Side-chain changes in a minibinder against a Thiothrix DUF4258 protein

An arginine on a helix of the target, the DUF4258 domain-containing protein from Thiothrix, faces a cluster of acidic binder residues. Beside it, strands present a largely hydrophobic surface to a 79-residue minibinder. The structures are modeled rather than measured, so every effect on binding is a prediction.

Target sequence: MTPHQAKAILNDLASDGQRVFFTRHAEQRMVEREITRMQVLRCLQVGSFEEEPAKDARGNWAMRLRMFTAGEYIRVALAIDEDQHGNLAVIITVI

Starting binder sequence: SQREYAERFTRSIFGSLFRAASPGERERLKRLARERDKAGLAELLKKVGERSPDDLAALLAAFLDEADLDEAIEFFAEQ

Modelled complex:
Amino acid sequence: MTPHQAKAILNDLASDGQRVFFTRHAEQRMVEREITRMQVLRCLQVGSFEEEPAKDARGNWAMRLRMFTAGEYIRVALAIDEDQHGNLAVIITVI
Amino acid sequence: SQREYAERFTRSIFGSLFRAASPGERERLKRLARERDKAGLAELLKKVGERSPDDLAALLAAFLDEADLDEAIEFFAEQ
Repeated sequence: MTPHQAKAILNDLASDGQRVFFTRHAEQRMVEREITRMQVLRCLQVGSFEEEPAKDARGNWAMRLRMFTAGEYIRVALAIDEDQHGNLAVIITVI
Repeated sequence: SQREYAERFTRSIFGSLFRAASPGERERLKRLARERDKAGLAELLKKVGERSPDDLAALLAAFLDEADLDEAIEFFAEQ
């Protein structure tokens, strides 16, 4: 998976967010950092790769995006996976 | 459900950490989980994560909170 292919998938998933899943850990980090779902979805669409897509030992495409907002960077670590309904994203944490 | 999927994904990360651990570390992880020793579990998972080639697992292991440790206890006690 290339960075261009990943951004195309992420832009599609972030348009409505129904196929963007958040781990409990990611949700807790969002509370601690005061980062909203909207900011995470925007980071998927307009963020730059800090770590480009790489296939991990679990068979998922792992990556990390960053976006400058409100005077600081937020970073989103995620995996792209696929099920019977298509592509989905799992937000593992925000930094 | 989305929640169930996200939970299975988190467990797969703990699995990745377990596979990255040495045989001795795997036995310690199981013992610490069965004893519900959160501090010991957190310390050992952080050490294992620092050596893990799985970037997402390494990140999670570095930032585990109390609820993550509850989930880790359940996972590693089953191993």

Each variant is built on and compared with the baseline, the best design so far. Changed positions always belong to the binder.

The first variant changes E to L at position 71, in helix 5, where the glutamate forms a salt bridge with target R24. The predicted consequence is a loss of binding. Leucine makes no stable target contact, and binder D65 and D68 also lose their bridges to R24, suggesting that the change disturbs the whole acidic cluster.

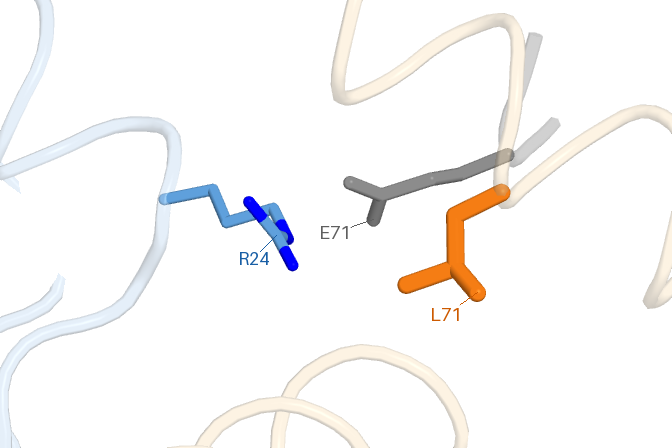
E to L at position 71 near target R24, with the old side chain gray, the new one orange and target residues blue. Only one of the repeated predictions is pictured each time, with dashes for its possible hydrogen bonds; the description keeps to bonds found in a majority of the models.

The next variant combines S to T at position 16 with L to V at position 56. S16, in helix 1, rests against target R58, while L56, in helix 4, packs on target A62, A77, L78, A79 and I92. The pair is expected to weaken the complex greatly. T16 gains a hydrogen bond to R58, but V56 reaches only I92. The shorter valine probably underfills this hydrophobic patch, although the two changes are not separated.

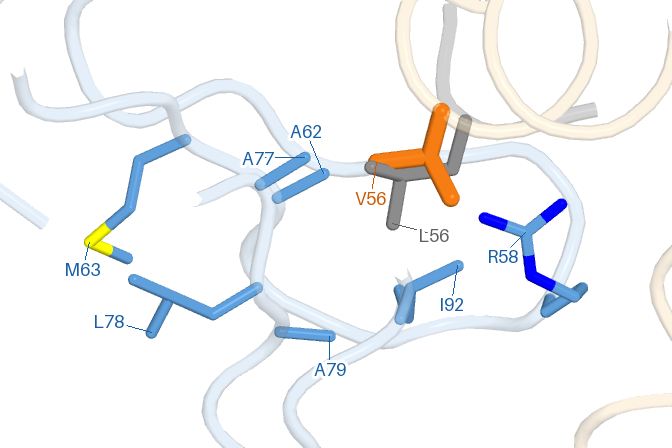
L to V at position 56, with target A62, A77, L78, A79 and I92.

Y to F at position 5 alters a helix 1 residue that packs on target F21, L88 and V90 and hydrogen-bonds to target D81. The result is a much looser binder in the model. Phenylalanine keeps the packing but has no hydroxyl for D81. Binder Q2 also loses its hydrogen bond to the target backbone, and binder D68 and E71 lose their bridges to target R24, so the cost may extend beyond the hydroxyl.

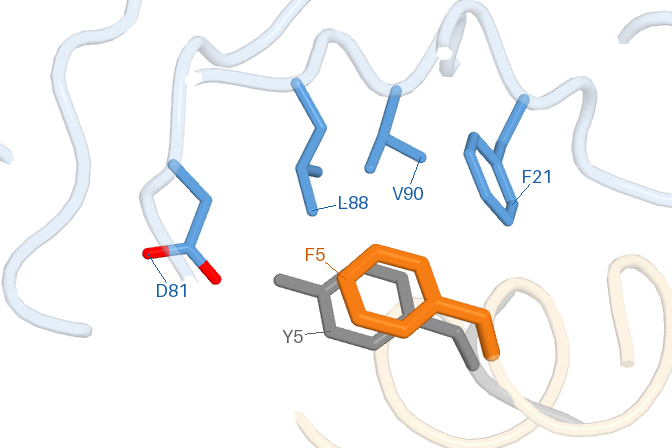
Y to F at position 5, with target F21, D81, L88 and V90.

E to S at position 71 again replaces the glutamate paired with target R24. For this variant, we would expect weaker binding than the baseline's. Serine holds no lasting contact, and the rest of the interface is preserved. Since both a polar and a hydrophobic substitute fall short, the glutamate's charge and reach probably matter.

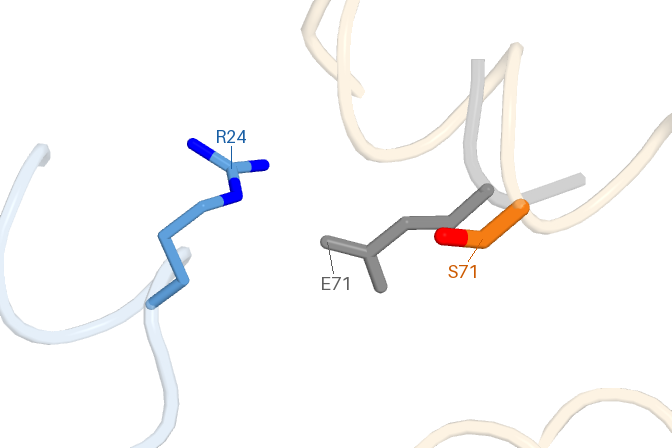
E to S at position 71, with target R24.

S to A at position 12 comes with L to I at position 60. S12, in helix 1, only grazes target R58, and L60, in helix 4, lies against target H25. Taken together, the changes appear to disfavor binding in the model. A12 now packs on R58, and I60 adds target I92 to its H25 contact, while binder I13 loses I92. These mostly added contacts do not explain the decline.

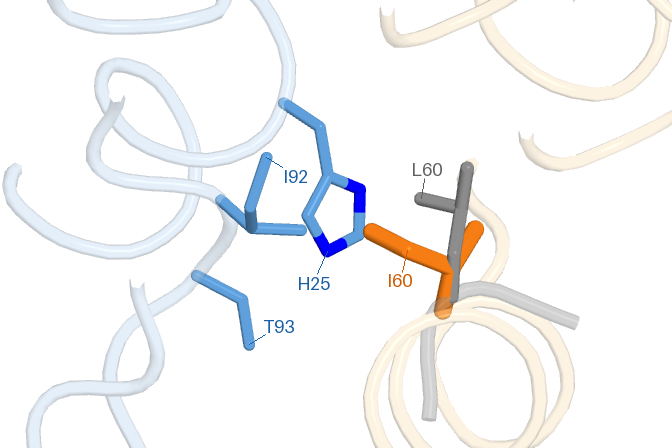
L to I at position 60, with target H25, I92 and T93.

Q to N at position 2 shortens a helix 1 residue that packs on target F21 and hydrogen-bonds to the backbone of target Q18. According to the prediction, this variant binds far better, and it becomes the baseline. N2 keeps only the F21 contact. Elsewhere, binder I13 packs on target R58 as binder F9 leaves it, binder S16 hydrogen-bonds to R58, and binder L59 meets target R64. Asparagine often caps the start of a helix and may help seat helix 1, but its own contacts do not account for the gain.

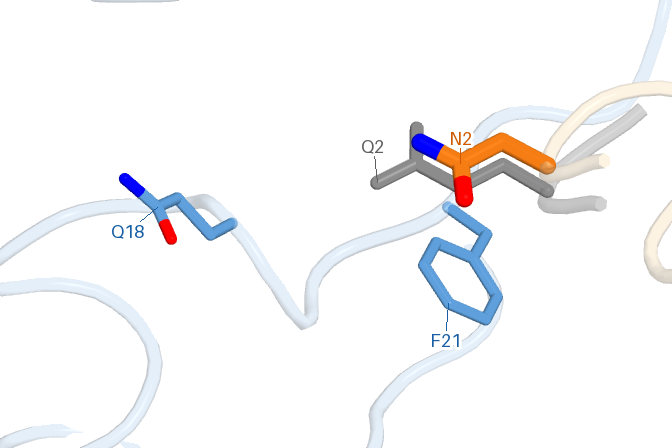
Q to N at position 2, with target Q18 and F21.

F to D at position 63 replaces a loop residue that merely brushes target H25, R29 and I95. The computed effect on complex formation is a gain, and the change is carried forward. D63 forms salt bridges with target R29 and R33 and a backbone hydrogen bond with R29, and binder D65 also bridges to R29. A carboxylate seems to suit this basic surface better than a loosely placed aromatic ring.

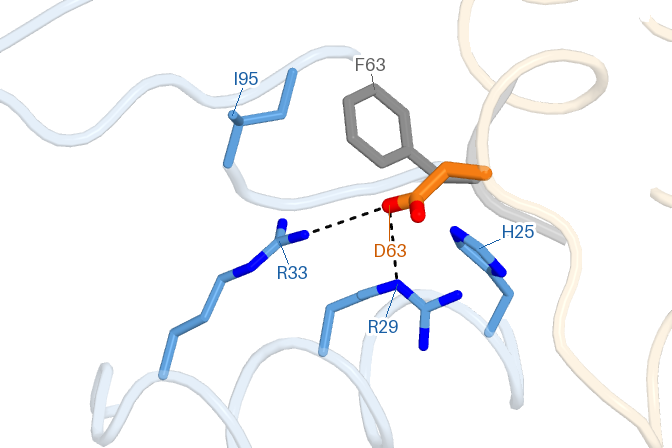
F to D at position 63, with target H25, R29, R33 and I95.

D to P at position 55 is paired with A to D at position 67. D55, in helix 4, bridges to target R64 while lying against the like-charged target E51, and A67, in helix 5, packs on target R24. The pair is expected to leave binding about unchanged, and the baseline stays. Proline gives up the R64 bridge and scarcely reaches the target, whereas D67 adds a bridge to R24. The effects may cancel, or both may be small.

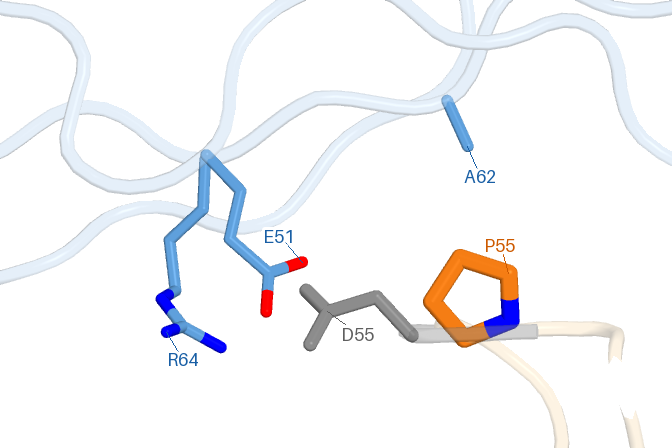
D to P at position 55, with target E51, A62 and R64.

L to S at position 59 concerns a helix 4 leucine that packs on target R64 and I95. The resulting binder is predicted to be looser than the baseline. Serine makes only glancing contact with target R64, A77 and T93, and binder D65 loses its bridge to target R29. A small polar side chain probably cannot cover the surface that leucine does.

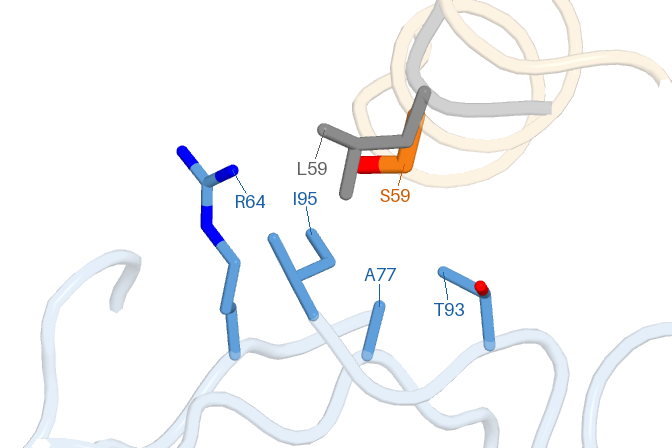
L to S at position 59, with target R64, A77, T93 and I95.

E to S at position 35 falls in helix 2, where the glutamate has no persistent target contact. Here we would expect binding on par with the baseline's, and the change is not kept. Serine makes no such contact either, as fits a position outside the interface.

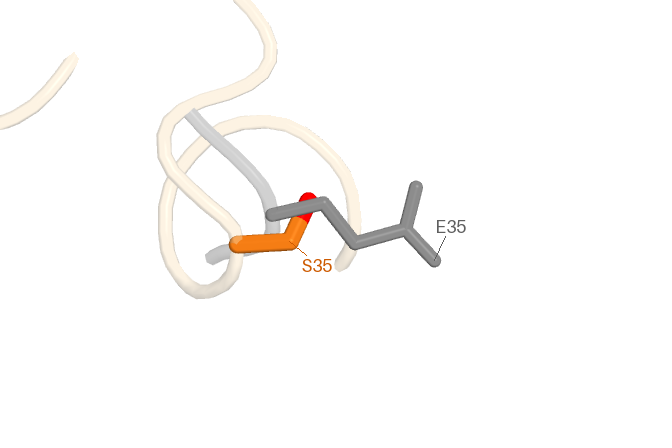
E to S at position 35, with no target residue near enough to draw.

Y to I at position 5 removes the ring that packs on target F21, L88 and V90, along with its hydrogen bond to target D81. On its own, the change appears roughly binding-neutral in the model, and tyrosine stays. I5 touches only F21, and binder S16 loses its hydrogen bond to target R58. The D81 bond therefore seems dispensable, at least on this baseline. The local contacts do not explain why phenylalanine, tested on the starting design, fares so much worse.

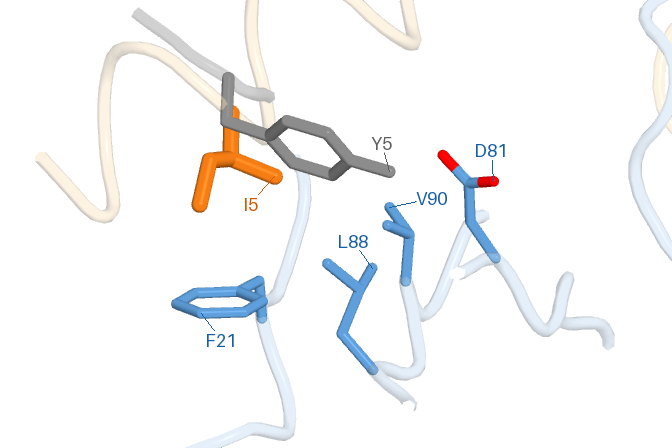
Y to I at position 5, with target F21, D81, L88 and V90.

D to E at position 65 lengthens a loop residue that bridges to target R24 and R29. The prediction is that this variant binds worse than the baseline. E65 keeps R29 but loses R24 and approaches the negative charge of target E32, while binder D55 and L59 lose target R64. The extra methylene likely misplaces the carboxylate.

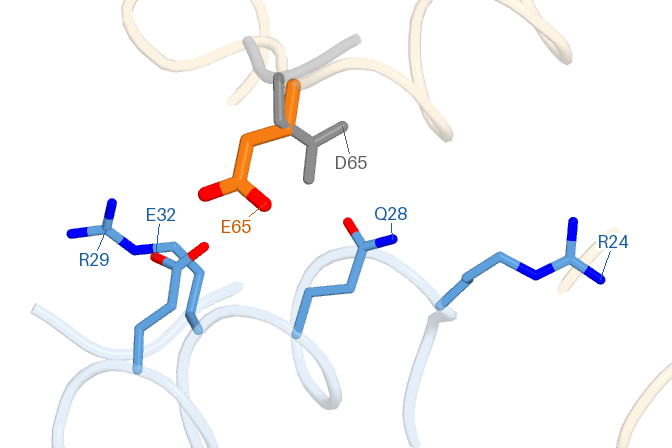
D to E at position 65, with target R24, Q28, R29 and E32.

F to M at position 9 accompanies D to E at position 55. F9, in helix 1, packs on target N60, A79, V90 and I92, and D55 bridges to target R64 close to target E51. The modeled consequence is a gain in binding, and both changes enter the baseline. M9 retains only N60 and V90. E55 keeps the R64 bridge and still packs on E51, but without the close approach of like charges. Binder E7 also gains a hydrogen bond to the backbone of target R24, while binder L59 loses R64. Reduced repulsion is a plausible reason, though neither change can be credited alone.

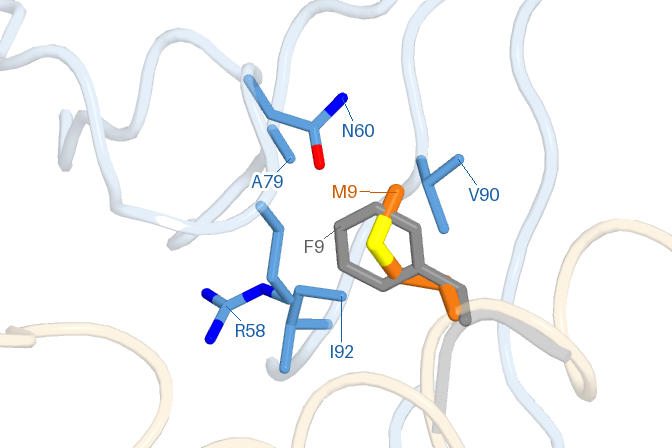
F to M at position 9, with target R58, N60, A79, V90 and I92.

E to H at position 7 is combined with E to P at position 71. E7, in helix 1, hydrogen-bonds to the backbone of target R24, and E71 forms a salt bridge with its side chain. These changes are expected to weaken the complex severely. H7 has no stable contact, P71 only packs on R24, and binder D65 and A67 lose that arginine. Removing acids around R24 is a likely cause, and proline may also distort helix 5.

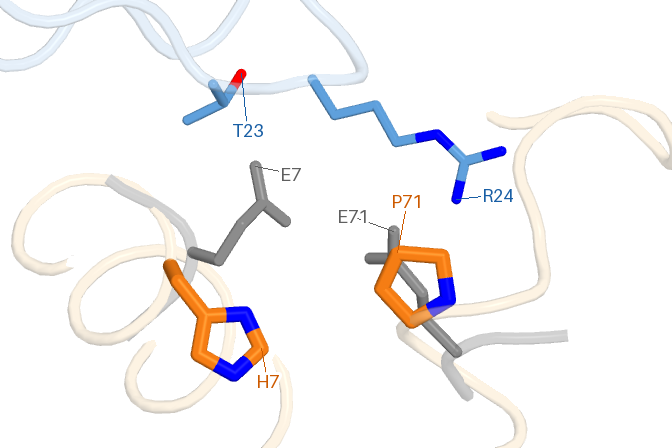
E to H at position 7 and E to P at position 71, with target T23 and R24.

D to Q at position 68 alters a helix 5 residue that bridges to target R24 and both packs on and hydrogen-bonds to target H25. The model yields a far looser binder than the baseline. Q68 keeps the H25 contacts but cannot form the salt bridge, and binder D65 loses both R24 and target R29. The short, charged aspartate probably helps organize the acidic cluster.

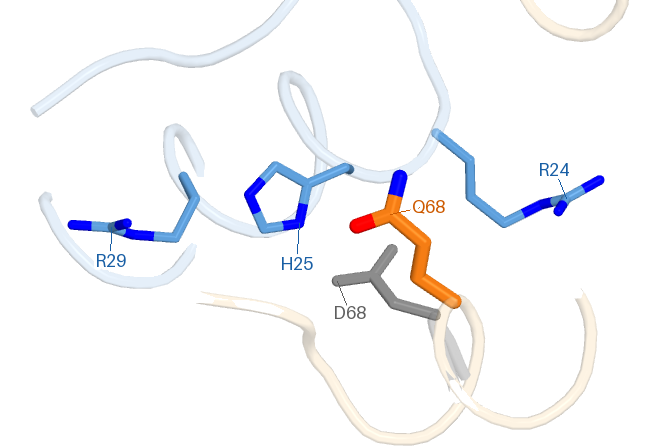
D to Q at position 68, with target R24, H25 and R29.

I to W at position 13 comes with D to K at position 54. I13, in helix 1, packs on target R58 and I92, while D54, in a loop, bridges to R58 near the like-charged target D56. For this variant, we would expect much weaker binding. W13 keeps I92 but trades R58 for target T23, and K54 finds no stable partner. Both the added bulk and the charge reversal near R58 could contribute.

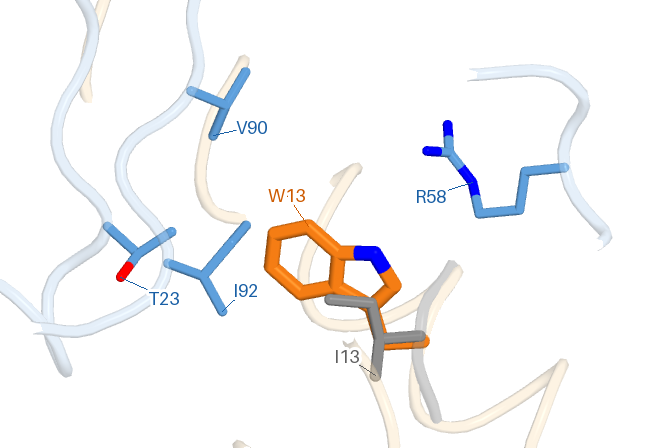
I to W at position 13, with target T23, R58, V90 and I92.

I to Y at position 13 replaces the same isoleucine, which lies against target R58 and I92. Taken alone, the change is predicted to disfavor binding. Y13 keeps both partners, but binder M9, S16 and L56 lose contacts with target N60, R58 and L78, respectively. As may also be true of tryptophan, the ring seems to crowd its neighbors.

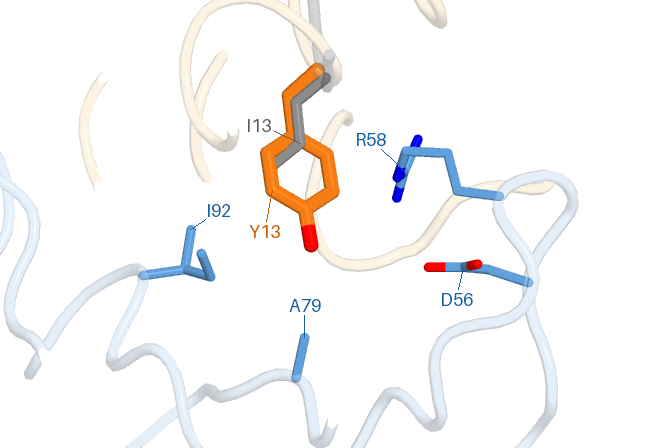
I to Y at position 13, with target D56, R58, A79 and I92.

The best design overall carries Q to N at position 2, F to M at position 9, D to E at position 55 and F to D at position 63. Its interface is modeled with confidence, and it is predicted to bind far better than the starting design.

Final binder sequence: SNREYAERMTRSIFGSLFRAASPGERERLKRLARERDKAGLAELLKKVGERSPDELAALLAADLDEADLDEAIEFFAEQ

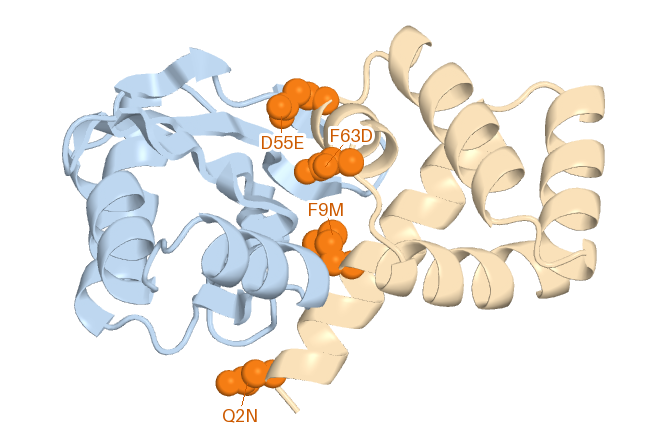
The final complex, with the target pale blue, the binder pale orange and the side chains that differ from the start as orange spheres.

Against this target, the predictions favor well-placed acids facing the arginines. Binder D65, D68 and E71 surround target R24, and binder D63 and D65 engage target R29. Removing the charge at position 68 or 71 is unfavorable, as is lengthening the side chain at position 65. Binder D54 and E55 pair with target R58 and R64, though the evidence for each comes only from combined changes.

Along the target's strands, the predictions favor moderately sized hydrophobic side chains: binder L56 on the patch around target A77 and I92, binder I13 against target R58 and I92, and leucine over serine at position 59. Methionine at position 9 does well alongside E55. Near target F21, asparagine is strongly preferred to glutamine at position 2, and position 5 accepts tyrosine or isoleucine. The substitutions to avoid are phenylalanine at position 5, large aromatics at position 13 and probably a shorter side chain at position 56.